The target is a thioredoxin domain-containing protein from Pseudomonas, and the sequence shown may be just one domain of it.

Target sequence: MGLINTVIDDADAYRRALQTPRTVFMLFVSPQCPACGAAKPLFSKVASRYRRQAALYVLDTSQTPRHPEVTGTPTLLILKNGRLLEKLKGFGPWETQEQTLKKTFERHTRGVPTKRARPR

The binder is a nanobody, numbered sequentially along its chain rather than by an antibody scheme.

Starting design: QVKLEESGGGLVQAGGSLRLSCAASGRNFIDYSFGWFRQTPGKERELVAAIAARSGKTHYADSVKGRFTISRDNAKSTVYLQMNSLKPEDTAVYYCAARGPGLIDAYWGPGTQVTVSS

In silico complex, binder last:
Amino acid sequence: MGLINTVIDDADAYRRALQTPRTVFMLFVSPQCPACGAAKPLFSKVASRYRRQAALYVLDTSQTPRHPEVTGTPTLLILKNGRLLEKLKGFGPWETQEQTLKKTFERHTRGVPTKRARPR
Amino acid sequence: QVKLEESGGGLVQAGGSLRLSCAASGRNFIDYSFGWFRQTPGKERELVAAIAARSGKTHYADSVKGRFTISRDNAKSTVYLQMNSLKPEDTAVYYCAARGPGLIDAYWGPGTQVTVSS
């Protein structure tokens, strides 16, 4: 199941989303964001490959409690164990966005199993 | 800072060809990157092809590689999408889009309908 969560509507839900040991990817978008028209569908496409390795969110800033690290859209926050690992303000030029996103996901999910393997 | 107008859409038979044009008005055309996106009802907008500012480096969605070619004519401030070997699945509204050198803003044209009949 690779569902992308689209609702965080109170502070407790936000806190729970950030307390997971999995890497969390949160894309913030807004209705008055021309660049979001490209960023949102691309994120959803690329992120679906990582549904077992990560917690995935696409959040509308007009419907989501304010995040102090989000000052514009699109913004992708990558968090683990409550810490911000990386912040992307957009994904760069159209011609390289998919590669940028794929590399970003790989960087933050490398070696993350869907089930624990015995250590060697 | 840039206005975009698409043209060249219409009805075409499967296997046929169509060339879309995107006239860009405004300063510094060479500093903008451009993309062609398409959207069908009920689906999200998808990137079809992109062309970089200045270098002209291109990128294509897998579904159109080998059939579509994006190009730009800096002297005419125009971007093109040559669409060959058209399939009914290519039916969509096609949008031209531009991004300036800061990559902060995006500018979208109003779109042109392409309909591919079987």
């Amino acid at each position: 199941m690779g569902l992308i969560n689209t609702v965080i509507d109170d502070a407790d839900a936000y806190r729970r989303a950030l307390q997971t040991p999995r890497t969390v990817f949160m894309l913030f978008v807004s209705p008055q964001c021309p660049a979001c028209g490209a960023a949102k569908p691309l994120f959803s496409k690329v992120a679906s490959r990582y549904r077992r390795q990560a917690a995935l969110y696409v959040l509308d800033t007009s419907q989501t409690p304010r995040h102090p690290e989000v000052t514009g859209t699109p913004t992708l926050l990558i968090l683990k164990n409550g810490r911000l690992l990386e912040k992307l303000k957009g994904f760069g030029p159209w011609e390289t966005q998919e590669q940028t996103l794929k590399k970003t996901f790989e960087r933050h999910t490398r070696g993350v199993p869907t089930k624990r393997a015995r250590p060697r | 800072q840039v206005k975009l107008e698409e043209s060249g859409g219409g009805l075409v038979q499967a296997g046929g060809s169509l060339r879309l044009s995107c006239a860009a008005s405004g300063r510094n055309f060479i500093d903008y990157s451009f993309g062609w996106f398409r959207q069908t009802p009920g689906k999200e907008r998808e990137l079809v092809a992109a062309i970089a500012a200045r270098s002209g480096k291109t990128h294509y969605a897998d579904s159109v590689k080998g059939r579509f070619t994006i190009s730009r004519d800096n002297a005419k401030s125009t971007v093109y999408l040559q669409m060959n070997s058209l399939k009914p699945e290519d039916t969509a509204v096609y949008y031209c889009a531009a991004r300036g050198p800061g990559l902060i803003d995006a500018y979208w044209g109003p779109g042109t309908q392409v309909t591919v009949s079987s």

The site on the target combines a helical stretch, including Pro34, Ala35, Gly37, Ala38, Lys40 and Pro41, with a loop running through Gly92, Pro93, Trp94 and Glu95. All structures and binding effects described here are computed, not measured. Each mutant is made from the template, the best design so far, and compared with it.

What happens with valine in place of the binder's Leu103, a CDR3 residue lying against the target's Gly92 and Pro93? Predicted binding is reduced, and the starting design remains the template. The mutant has no reliable modelled pose, so there are no new contacts to explain the loss.

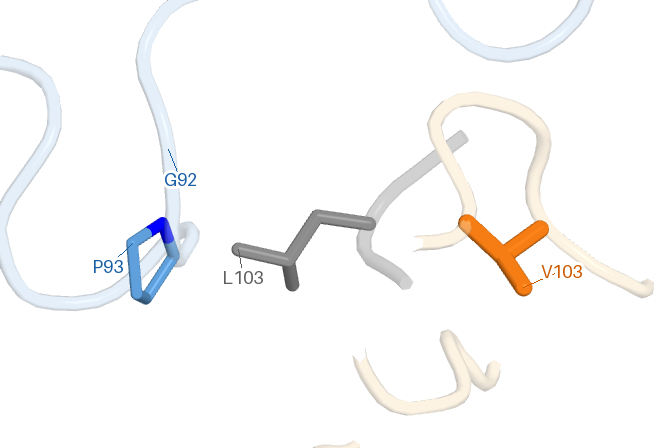
Valine (orange) in place of Leu103 (gray), with the target's Gly92 and Pro93 (blue). Dashes in these pictures mark polar contacts in a single prediction; only those that persist from model to model count as bonds in the text.

Is there room for valine in place of Ala98, which sits in CDR3 and only grazes the target's Trp94? The edit is predicted to be harmful and is dropped. The complex cannot be modelled with confidence; perhaps a branched side chain crowds this part of the binder.

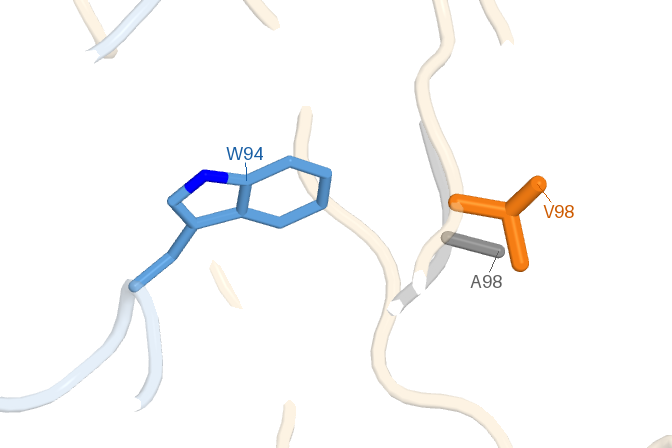
Valine in place of Ala98, beside the target's Trp94.

The binder's Ala106, also in CDR3, rests against the target's Pro34, Ala35 and Trp94. How does asparagine fare in its place? It brings a predicted loss and is not kept. No dependable pose emerges, but an amide would plausibly give up water here without finding good partners among these largely nonpolar groups.

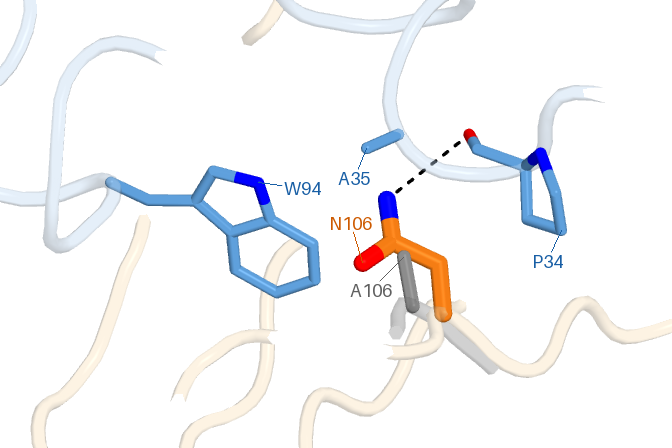
Asparagine in place of Ala106, with the target's Pro34, Ala35 and Trp94.

What about valine in place of the same Ala106, facing the same target residues? Predicted affinity increases, and this mutant becomes the template. Valine still touches Pro34, Ala35 and Trp94, so the likely benefit is a snugger fit, with more nonpolar surface buried against the same partners.

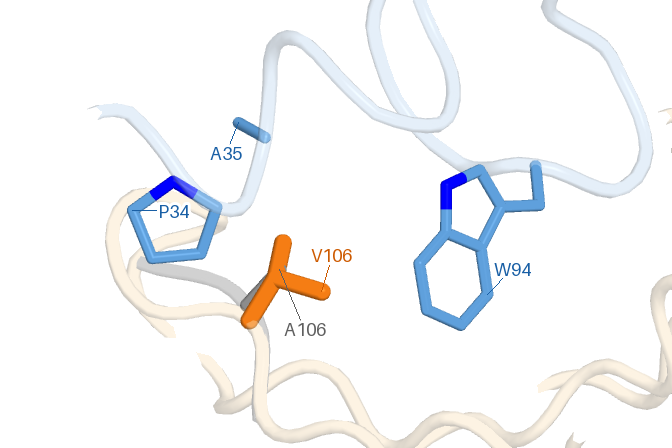
Valine in place of Ala106, with the target's Pro34, Ala35 and Trp94.

Does it matter if valine stands in place of Ile104, a CDR3 residue that just brushes the target's Ala35? Predicted binding is essentially unchanged, and the template keeps isoleucine. Valine makes no lasting contact with the target, suggesting that the original touch contributes little.

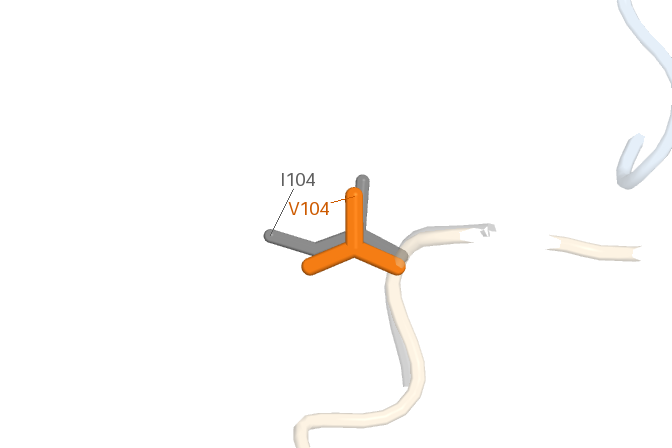
Valine in place of Ile104, with no target residue close enough to be drawn.

The binder's Ala97, at the base of CDR3, lies against the target's Trp94. What does phenylalanine do in its place? The predicted loss is large, and alanine stays. The mutant cannot be placed on the target with any certainty. Aromatic rings often pack well together, but this one probably needs the space that the tryptophan occupies.

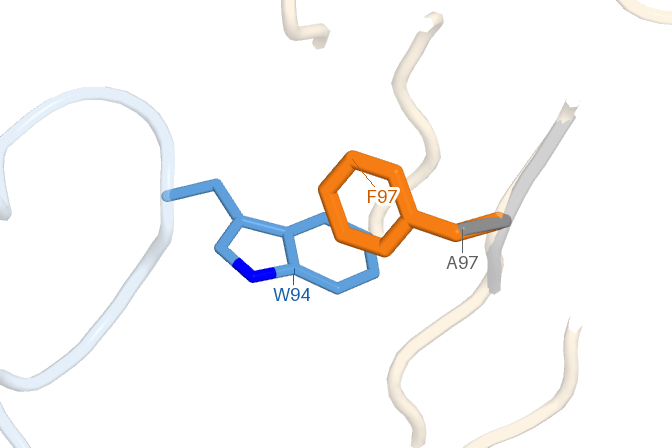
Phenylalanine in place of Ala97, with the mutant laid onto the earlier design's pose beside the target's Trp94.

In CDR2, Ala52 touches the target's Glu95. What follows from asparagine in its place? The edit is predicted to be harmless but no help, so it is not adopted. Asparagine keeps the contact and adds a hydrogen bond to Glu95, while the binder's Ala50 loses touch with Trp94 and Glu95. The new bond and the lost packing may cancel out.

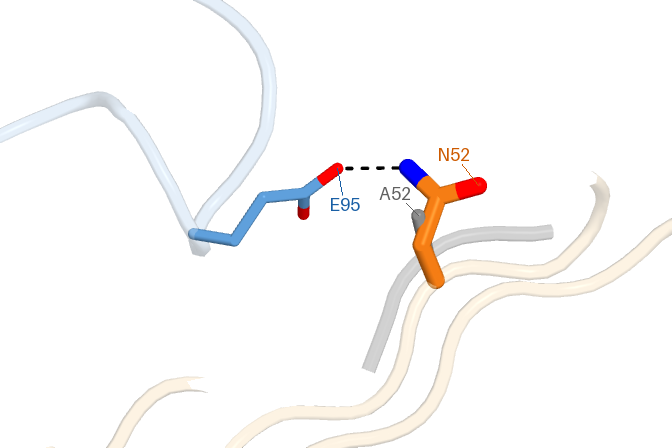
Asparagine in place of Ala52, with the target's Glu95.

How does the patch formed by the target's Pro34, Ala35 and Trp94 respond to tyrosine in place of the binder's Val106? Predicted affinity holds about level, and valine stays. Tyrosine keeps those partners and hydrogen-bonds to Trp94. However, the binder's Leu103 comes away from Gly92 and Pro93, and its Ala50 from Glu95, so fitting the ring seems to cost as much as it earns.

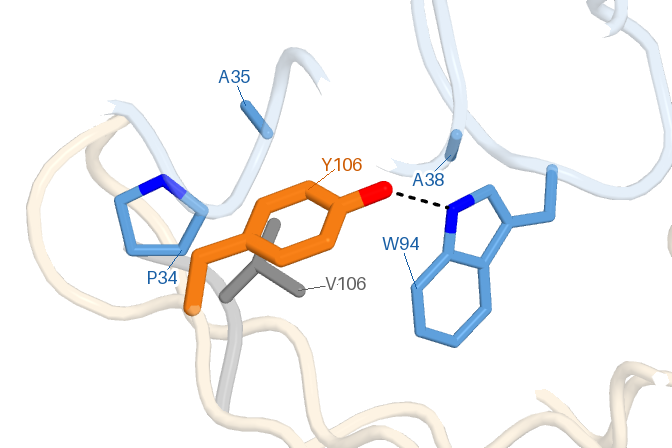
Tyrosine in place of Val106, with the target's Pro34, Ala35, Ala38 and Trp94.

The binder's Phe34, in CDR1, makes only glancing contact with the target's Trp94. What is the effect of leucine in its place? Predicted binding is reduced, and the edit is set aside. Leucine touches Trp94 just as faintly, so the contacts do not explain the result. The aromatic ring may help support the binder's own structure.

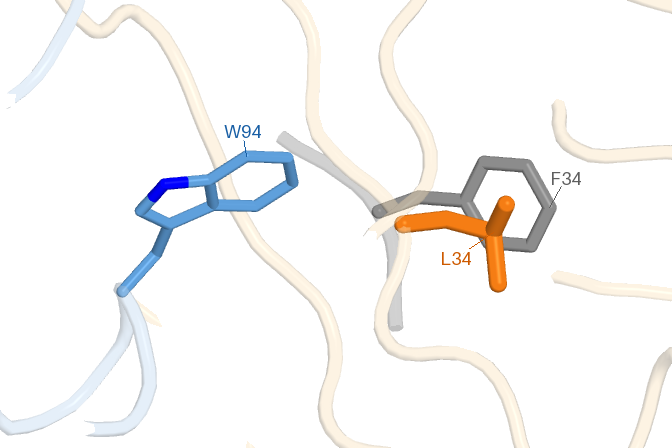
Leucine in place of the binder's Phe34, near the target's Trp94.

Arg99 in CDR3 hydrogen-bonds to the backbone of the target's Gly92 and leans on Trp94. Can isoleucine serve in its place? Predicted affinity decreases sharply, and the template is retained. No trustworthy pose is found. Isoleucine's side chain cannot form a hydrogen bond, so a likely cause is the loss of that link to the target's loop.

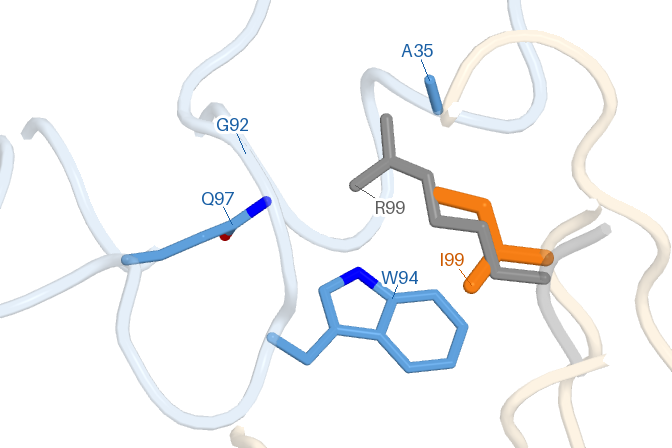
Isoleucine in place of Arg99, with the target's Ala35, Gly92, Trp94 and Gln97.

What comes of glycine in place of Ala50, the CDR2 residue that meets the target's Trp94 and Glu95? The edit is predicted to be very harmful and is discarded. Glycine holds no stable contact with the target. Removing the methyl group probably leaves a gap beside the tryptophan, and it may also loosen the binder's backbone.

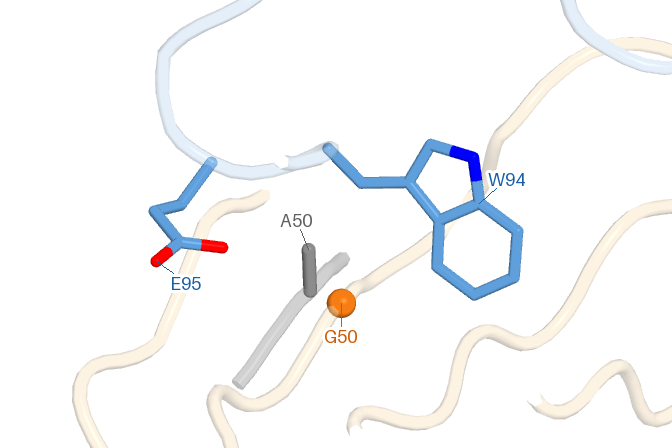
Glycine in place of Ala50, with the target's Trp94 and Glu95.

The binder's Gly35, in CDR1, scarcely reaches the target's Trp94. How does serine do in its place? Predicted binding is greatly reduced, so glycine stays. The modelled pose is too uncertain to interpret. One possibility is that the absence of a side chain here leaves room for the tryptophan, and that even serine intrudes.

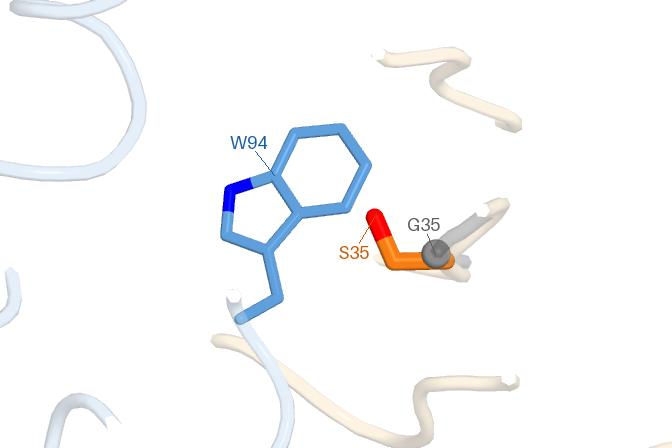
Serine in place of the binder's Gly35, near the target's Trp94.

Back at the binder's Ala97, which presses on the target's Trp94, what does glycine change? There is no clear predicted gain or loss, and the template stands. Glycine hardly touches Trp94, but the binder's framework residue Trp108 now packs against it, leaving the target's Gly37. That shift may compensate for the missing methyl group. This position appears to tolerate shrinking far better than added bulk.

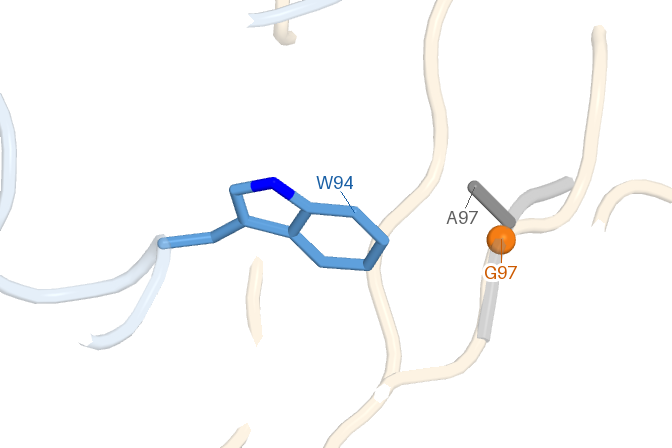
Glycine in place of the binder's Ala97, with the target's Trp94.

And glutamine in place of Arg99, the residue that bonds to the target's Gly92 backbone and lies against Trp94? This edit is predicted to be helpful, and the mutant becomes the template, carrying both Val106 and Gln99. Glutamine preserves those contacts and also hydrogen-bonds to the backbone of Trp94. Its amide can both donate and accept hydrogen bonds, which probably suits this stretch of backbone better than arginine, a donor only.

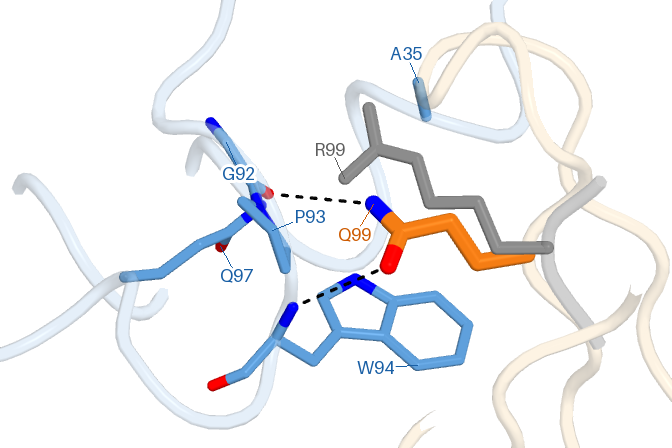
Glutamine in place of Arg99, with the target's Ala35, Gly92, Pro93, Trp94 and Gln97.

What does one more carbon do, with isoleucine in place of Val106 against the target's Pro34, Ala35 and Trp94? The result is a large predicted loss, and valine is kept. Isoleucine reaches the same partners, but the binder's Trp108 no longer packs against Pro34. Since the larger tyrosine was tolerated in the previous template, size alone is an unlikely cause; isoleucine's particular shape may disturb its neighbor.

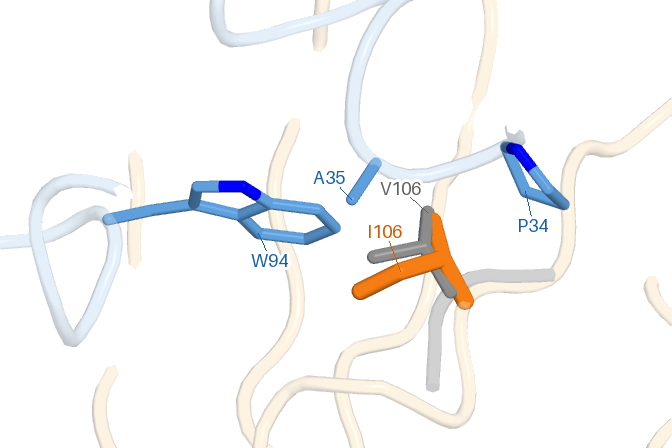
Isoleucine in place of Val106, with the target's Pro34, Ala35 and Trp94.

How does threonine behave in place of Leu103, which covers the target's Gly92 and Pro93? Predicted binding is about the same, and leucine remains. Threonine touches Gly92 but not Pro93, so the proline contact seems dispensable here. The contacts do not reveal why similarly shaped valine fared worse, though that edit was made in a different template.

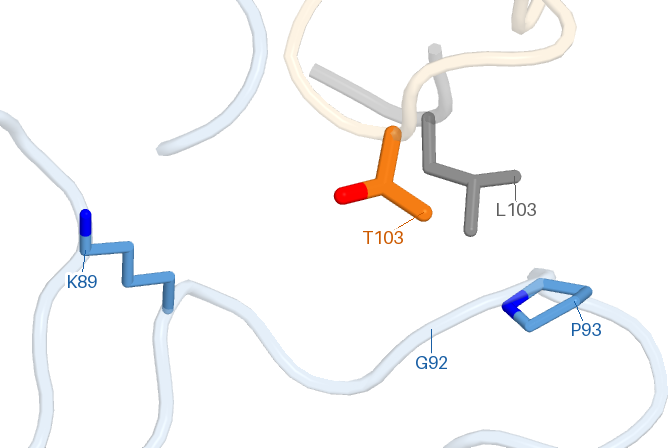
Threonine in place of Leu103, with the target's Lys89, Gly92 and Pro93.

What if tyrosine is in place of the binder's Phe34, at the fringe of the target's Trp94? The edit is predicted to be neutral and is not carried forward. Contact with Trp94 remains faint. Taken with the leucine mutant, this suggests that an aromatic ring matters here, while an added hydroxyl makes little difference.

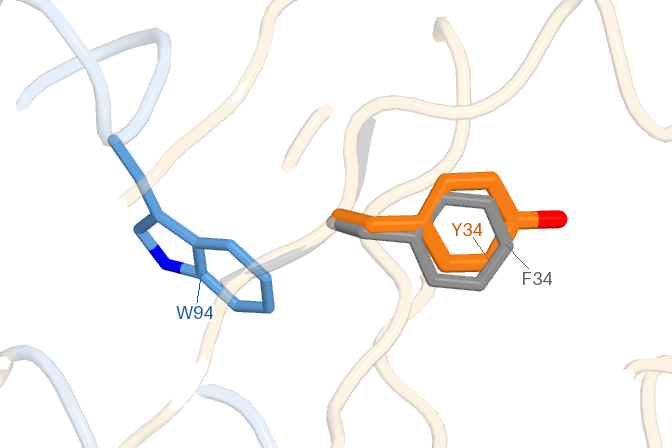
Tyrosine in place of the binder's Phe34, near the target's Trp94.

What does glutamate do in place of Val106, among the target's Pro34, Ala35 and Trp94? Predicted affinity decreases steeply, and the template is unchanged. Glutamate touches Ala35 and Trp94 but not Pro34, and the binder's Trp108 loses its hydrogen bond to the Pro34 backbone. Burying a charge against this nonpolar patch is probably costly, in keeping with the asparagine result.

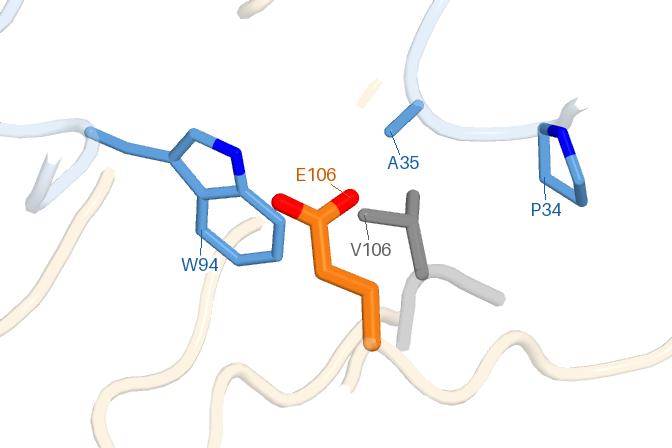
Glutamate in place of Val106, with the target's Pro34, Ala35 and Trp94.

The best design overall has valine in place of Ala106 and glutamine in place of Arg99. Its predicted binding is much improved over the start, and its interface is modelled with moderate confidence.

Final design: QVKLEESGGGLVQAGGSLRLSCAASGRNFIDYSFGWFRQTPGKERELVAAIAARSGKTHYADSVKGRFTISRDNAKSTVYLQMNSLKPEDTAVYYCAAQGPGLIDVYWGPGTQVTVSS

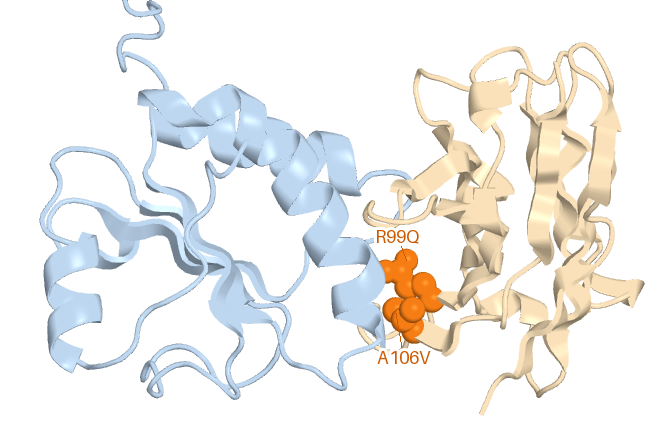
The final complex, with the target pale blue, the binder pale orange and the side chains that differ from the start as orange spheres.

The predictions favor a binder that fits closely around the target's Trp94. On the binder, that means alanine at 50, a small residue at 97, glycine at 35 and alanine at 98, with an aromatic ring at 34. They favor compact, nonpolar valine at 106 against the target's Pro34, Ala35 and Trp94, and glutamine at 99 to hydrogen-bond with the backbone of Gly92 and Trp94. Binder positions 52 and 104 look more forgiving, and 103 accepts leucine or threonine.

Several binder residues that were never edited also carry the modelled interface. Trp108 bonds to the target's Pro34 backbone and packs on Pro34 and Gly37, Phe37 meets Ala38 and Trp94, His59 touches Glu95, and Glu44 rests on Pro41 and forms a salt bridge with Lys40.

The predictions argue against adding bulk at binder positions 35, 97 and 98, removing the methyl group at 50, or using leucine at 34, isoleucine at 99, valine at 103, or asparagine, glutamate or isoleucine at 106. A new hydrogen bond is favored where the surrounding packing survives, and brings no predicted gain where neighboring contacts are given up.